# Substitutions in a minibinder against a DUF5071 domain-containing protein

The target is a DUF5071 domain-containing protein from Paenibacillus.

Target sequence: MVRSQDFIPRHKSDFNNINQLKRLEKEQIRPIIAELFTWLKDSNWPISSEIRNILFQFDMDLVPDLKKILKSDDSNWKYFILEDFCRYLPNNVIGEIALELEELSMHPSLDDKMEEVDRIAGEILESLNNG

Starting binder sequence: MTEEEFEAELERAEEKLERLRKLMLAKMAKMEEEGASREDAEELRTMARNYRELYLATRNGIDFDPEEVEELAERVERFAAR

Predicted structure:
Amino acid sequence: MVRSQDFIPRHKSDFNNINQLKRLEKEQIRPIIAELFTWLKDSNWPISSEIRNILFQFDMDLVPDLKKILKSDDSNWKYFILEDFCRYLPNNVIGEIALELEELSMHPSLDDKMEEVDRIAGEILESLNNG
Amino acid sequence: MTEEEFEAELERAEEKLERLRKLMLAKMAKMEEEGASREDAEELRTMARNYRELYLATRNGIDFDPEEVEELAERVERFAAR
């Protein structure tokens, strides 16, 4: 029995483990969603796009980790998650993190403002409300 | 350039960028207390985007231009002094 934890990437260019993850069923990936999100801290990492593609298979299962990231102090991580991931999520998922997005838009830290996290969060909320 | 020389240049750039980040944060705090014109907010946004590009380039060991770091430093220092 193949365990998905054995294929969590070990470095930013670990395409071998990415290839193993692509062979796994969605249910096998679900337990490591949190670990995969850590590989989205920088969209310039070579494997980041592949990690996003794997995670886009999910919708509501993403919500707990998205909330955790959006509440964190890692402004670069929040920037990349909002700009390169959340913008492409369906409205039902965005609706579940709307409170976190509102907090980022209305009460950003200075680091978040410098990374434009507040502006991007507001744009995503505006898109949800108009859509 | 040798690997040692590149790493030294990278370290210098990272240190300068960290100082510029602190200057921008301090200015942002002042602008938040006093209010900021749209023009000042847009200038800060432009500098912050340039900062992010340079920061990420240095962190990832990607080709970066030290002159761009110096140009950003001059721009940030002028803005912070206002």

All structures are predicted, and every binding outcome is computed from them rather than measured.

## E32Y

Binder E32, in helix 1, forms a salt bridge with target K113. If it becomes tyrosine, binding is predicted to be poorer. The model cannot place this variant reliably; losing the charge that pairs with the lysine is a plausible cause. The starting sequence remains the working design.

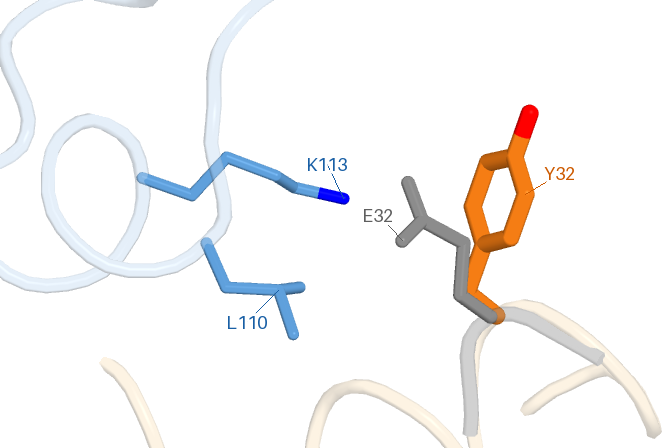
E32Y overlaid on the earlier pose near target L110 and K113, with the old side chain gray, the new one orange and target residues blue. In every panel, a dashed line is a polar contact in that particular model; some don't hold up in repeat predictions, and the text doesn't count them.

## R21K

Binder R21, in helix 1, pairs with target D111 and lies against target M114. For R21K, the model expects binding to rise. Lysine keeps the charge and both interactions, so the contacts do not explain the gain. R21K enters the working design.

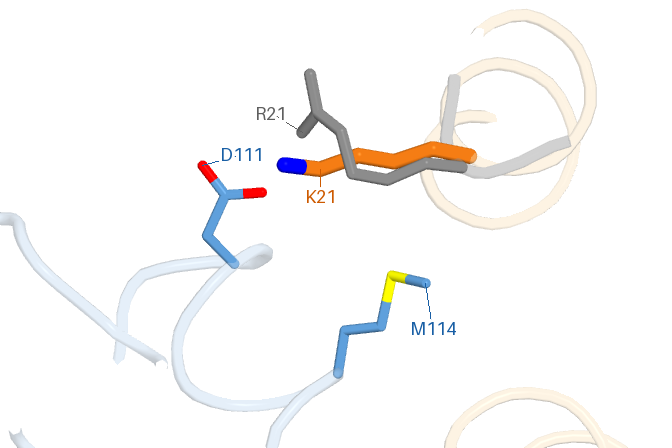
R21K beside target D111 and M114.

## M28L + A29E + E32A

In binder helix 1, M28 rests against target L110, K113 and M114, A29 grazes target L110, and E32 pairs with target K113. Relative to the working design, these substitutions greatly weaken the predicted association. No dependable pose emerges. Removing the salt bridge may contribute, but the effects cannot be separated.

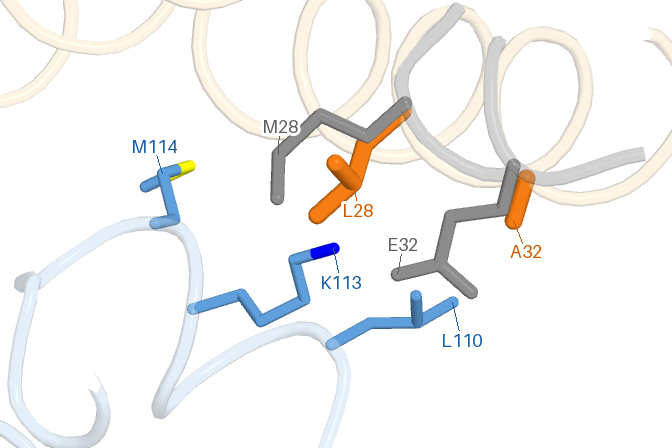
M28L and E32A beside target L110, K113 and M114.

## Y51M

Binder Y51, in helix 2, contacts target M114. With methionine here, the binder is predicted to bind far more weakly than the working design. A flexible chain replaces a rigid ring, but the variant's placement is uncertain and the contacts offer no firm explanation.

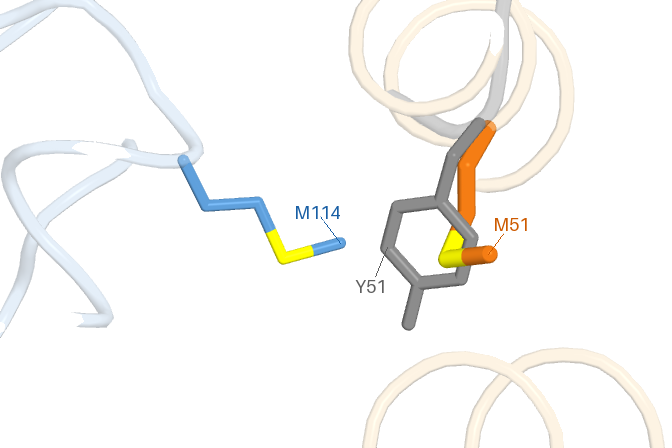
Y51M beside target M114.

## M24V

Binder M24, in helix 1, also lies against target M114. The change is to valine, and the modelled hold on the target is much looser. No reliable pose is found. Valine is short, branched and less suited to helices, so it may lose reach or unsettle helix 1.

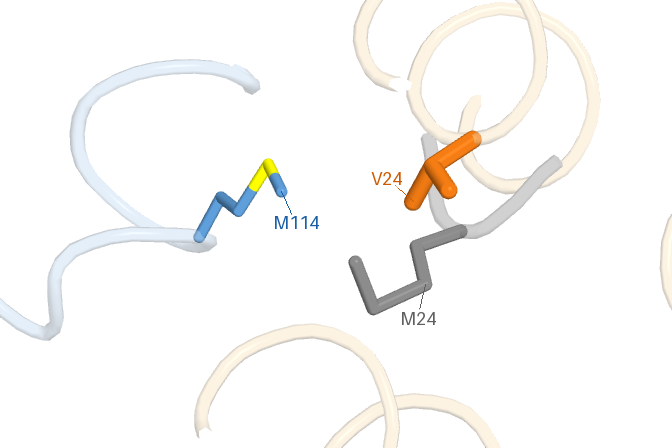
M24V beside target M114.

## L25A + R49W + L56R

Binder L25, in helix 1, contacts target L110, D111 and M114. In helix 2, binder R49 pairs with target E116, and binder L56 meets target F80. If all three substitutions are made, predicted binding is far poorer. The new contacts are unresolved; lost nonpolar packing and a lost charge pair could both matter.

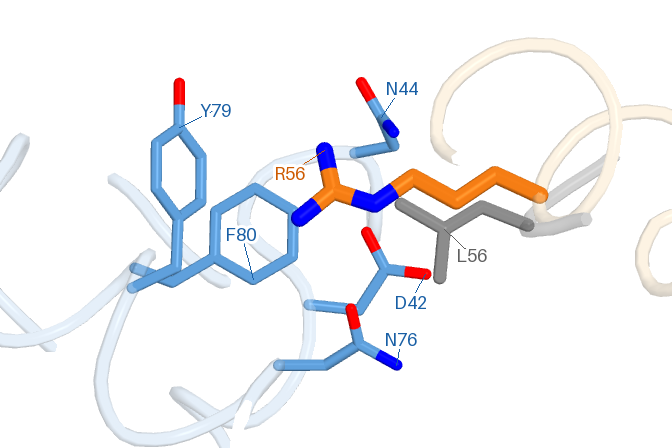
L56R overlaid on the earlier pose near target D42, Y79 and F80.

## R52N + L56S + N60L

Along binder helix 2, R52 pairs with target E115 and hydrogen-bonds to target Y79, L56 meets target F80, and N60 hydrogen-bonds to target D42 and W45. For this combination, the model expects binding to fall sharply. It finds no convincing pose, perhaps because charge, nonpolar surface and hydrogen bonds disappear together.

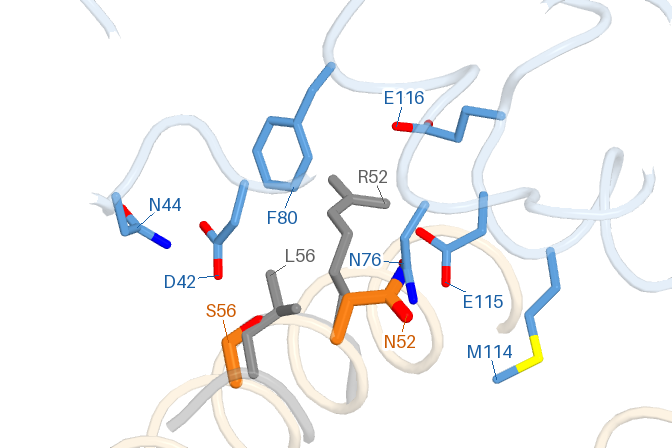
R52N and L56S overlaid on the earlier pose near target D42, F80 and E115.

## L25A + R52T + Y55Q

Binder L25 contacts target L110, D111 and M114, binder R52 engages target Y79 and E115, and binder Y55, in helix 2, brushes target N76. Relative to the working design, the variant has a much weaker predicted association. Its placement is uncertain. All three side chains shrink, possibly leaving both helices short of their partners.

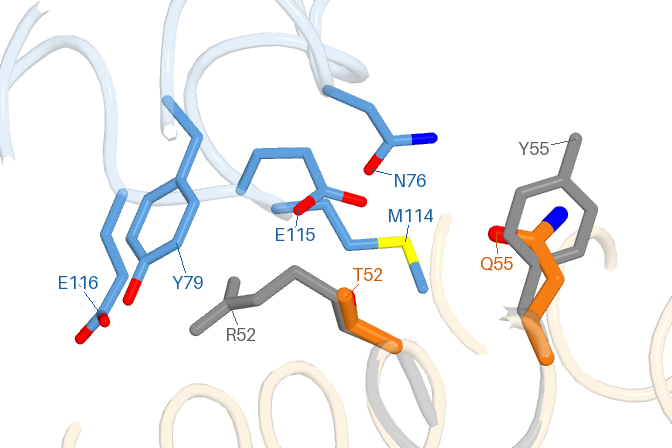
R52T and Y55Q overlaid on the earlier pose near target N76, Y79 and E115.

## E32M + R49F + L56A

Binder E32 and R49 form salt bridges with target K113 and E116, respectively, while binder L56 meets target F80. This variant is predicted to bind far more weakly than the working design. No trustworthy pose results. The nonpolar replacements cannot sustain either salt bridge, which may compound the loss of leucine's bulk.

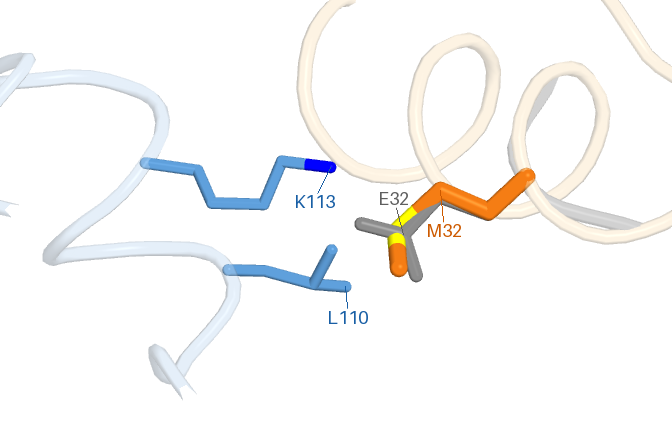
E32M overlaid on the earlier pose near target L110 and K113.

## M28L + Y51H + N60D

Binder M28 contacts target L110, K113 and M114, binder Y51 touches target M114, and binder N60 hydrogen-bonds to target D42 and W45. With these changes, the modelled hold is tighter.

Binder L28 still lies against target L110 and M114, while binder H51 has no consistent partner. Binder D60 keeps the hydrogen bond to target W45 but puts negative charge near target D42. Elsewhere, binder K21 gains a salt bridge with target E115, and binder L44 and L56 gain packing against target M114 and D42, respectively. A better overall fit may outweigh the repulsion, though no single substitution can be credited. All three join the working design.

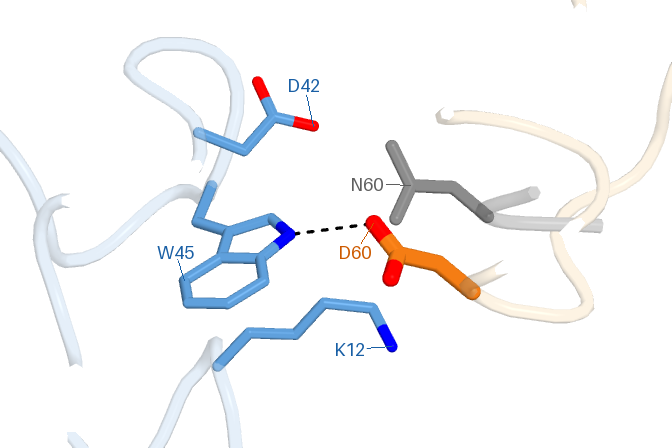
N60D beside target K12, D42 and W45.

## M24R + L25T + I62R

Binder M24 and L25 both contact target M114, and L25 also reaches target L110 and D111. Binder I62, in a loop, grazes target K12. If these substitutions are made, binding is expected to be far poorer. The pose is unresolved. Polar replacements may spoil the packing around target M114, and binder R62 may repel target K12.

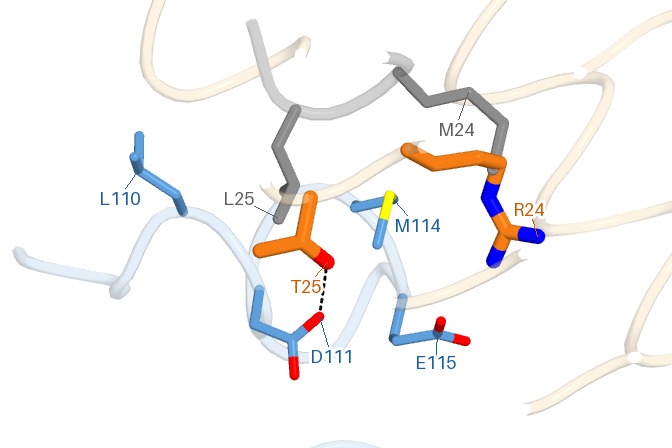
M24R and L25T beside target L110, D111, M114 and E115.

## L28Y + E43K + L56Y

Binder L28 contacts target L110 and M114, binder L56 contacts target D42 and F80, and binder E43, in helix 2, has no regular partner. For this variant, the model expects binding to fall steeply.

The binder shifts position. Its Y28 contacts target L110, K113 and M114, its K43 stays unengaged, and its Y56 meets target K41 and W45 and hydrogen-bonds to target D74. Binder D63 gains a salt bridge with target K12, but binder M24 and A48 leave target M114, and binder E32 loses its packing against target K113. The bulky rings may displace the binder from a better fit.

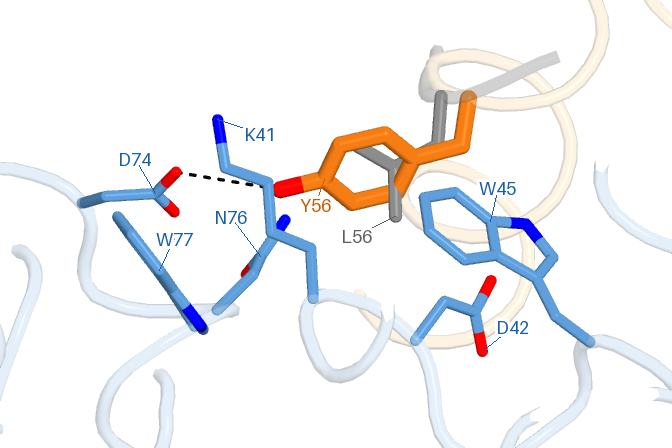
L56Y near target K41, W45 and D74, with the old binder overlaid on the new pose.

## R52L

Binder R52 lies along target N76 and Y79 and pairs with target E115. Relative to the working design, R52L greatly weakens the predicted association. The variant cannot be placed reliably. Leucine offers nonpolar surface but lacks arginine's reach and charge, suggesting that one or both matter here.

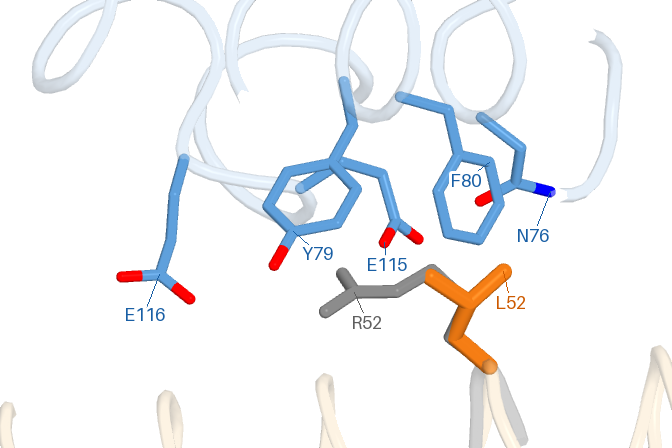
R52L overlaid on the earlier pose near target N76, Y79 and E115.

## I62D

Binder loop residue I62 makes only glancing contact with target K12. With aspartate here, the binder is predicted to bind more strongly than the working design. D62 forms a salt bridge with that lysine, probably turning a marginal contact into a useful attraction. I62D is carried forward.

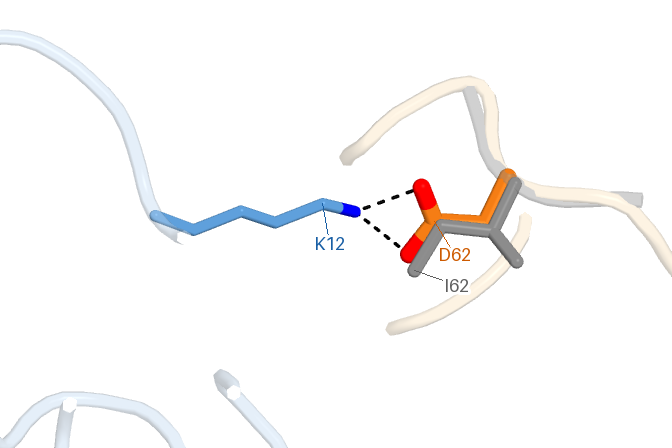
I62D beside target K12.

## R52Y

Binder R52 still contacts target N76, Y79 and E115. The change is to tyrosine, and the computed hold is much looser. No dependable pose is obtained. A large neutral ring apparently cannot replace the flexible, positive side chain that pairs with target E115.

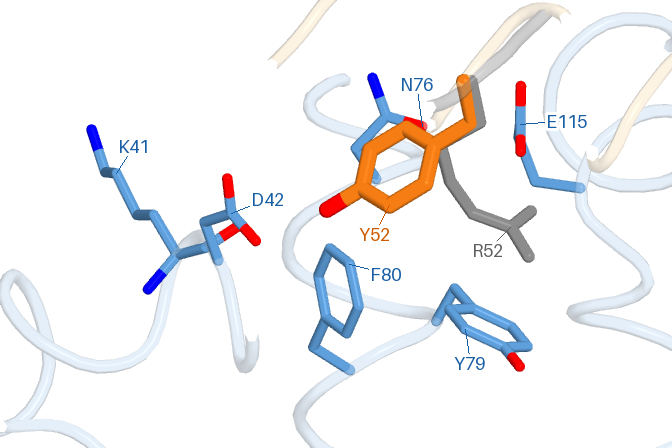
R52Y overlaid on the earlier pose near target N76, Y79 and E115.

## E32L + R45Q + R52A

Binder E32 pairs with target K113, while binder R45 and R52, in helix 2, pair with target E116 and E115, respectively. If all three are replaced, predicted binding is far poorer. The new contacts are uncertain. Losing these salt bridges is a likely cause, although the share due to R45Q is unknown.

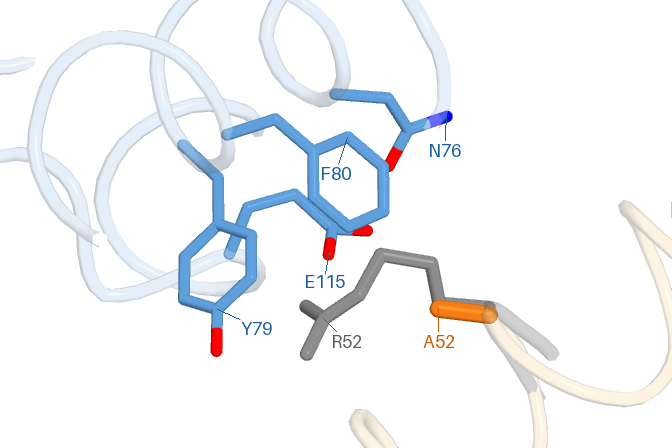
R52A overlaid on the earlier pose near target N76, Y79 and E115.

## K21F + E32Q + A48S

Binder K21 and E32 pair with target D111 and K113, respectively, and binder A48, in helix 2, touches target M114. For this combination, the model expects binding to drop sharply. No reliable placement emerges. Removing the charges and bringing a hydroxyl toward the target methionine may each contribute.

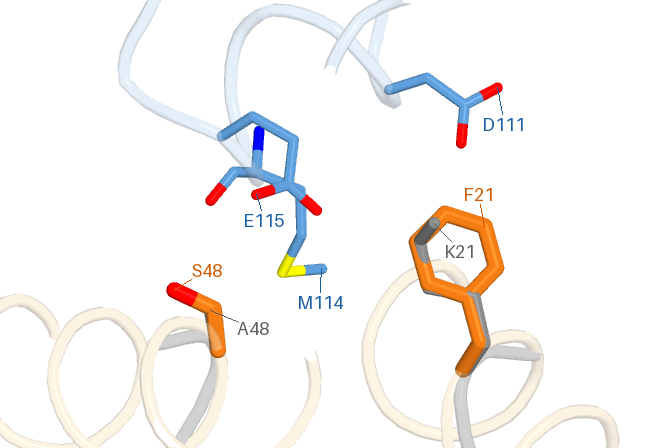
K21F and A48S overlaid on the earlier pose near target D111, M114 and E115.

## D60Y

Binder D60 touches and hydrogen-bonds to target W45, close to the like charge of target D42. Relative to the working design, D60Y weakens the predicted association. Tyrosine rests against target W45 and makes a backbone hydrogen bond with target K12. However, the hydrogen bond to W45 disappears, as does packing between binder A29 and target L110. These losses may outweigh relief of the repulsion, and D60 stays.

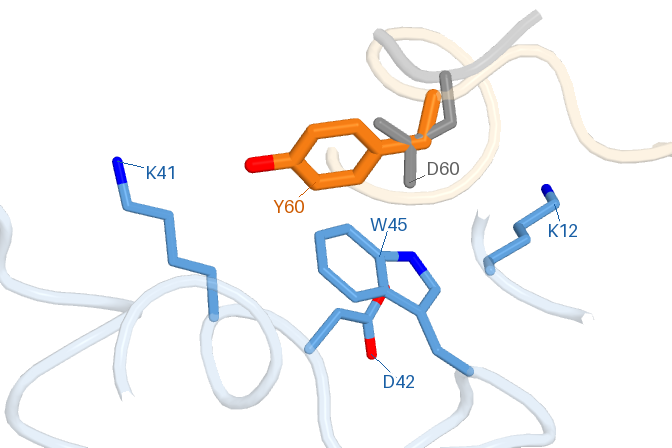
D60Y beside target K12, K41, D42 and W45.

## The final design

The best design carries R21K + M28L + Y51H + N60D + I62D. Its interface is modelled with confidence, and its predicted binding is far better than that of the starting sequence.

Final binder sequence: MTEEEFEAELERAEEKLERLKKLMLAKLAKMEEEGASREDAEELRTMARNHRELYLATRDGDDFDPEEVEELAERVERFAAR

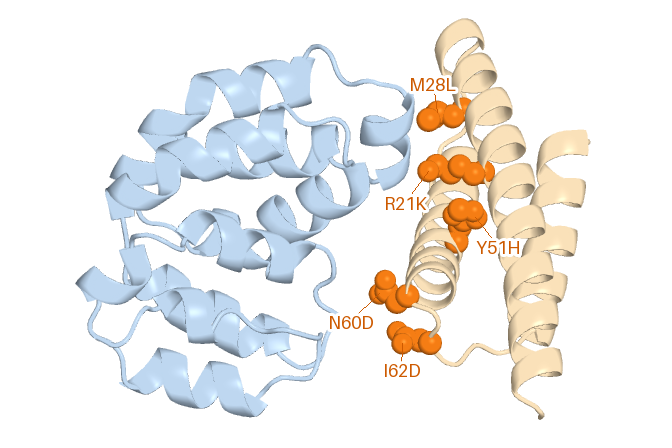
The final complex, with the target pale blue, the binder pale orange and side chains that differ from the start as orange spheres.

## What the predictions favor

The predictions favor nonpolar side chains around target M114 and neighboring L110, supplied by binder M24, L25, L28, A29, L44 and A48. Binder L56 adds packing at target F80 and D42.

Around this patch they favor complementary charges: binder K21 with target D111, binder E32 with target K113, binder R45 and R49 with target E116, binder R52 with target E115, and binder D62 with target K12. Single substitutions support the choices at binder positions 21, 24, 32, 52 and 62, and favor aspartate, which hydrogen-bonds to target W45, over tyrosine at 60. Evidence for the other positions comes mostly from combined substitutions or modelled contacts.

In the binder, the predictions argue against neutral replacements for E32 or R52, valine at 24, and tyrosines at 28 and 56 together. Methionine at 51 is also disfavored, although histidine is accommodated there alongside other changes. New contacts appear most useful when they leave the existing packing and salt bridges intact.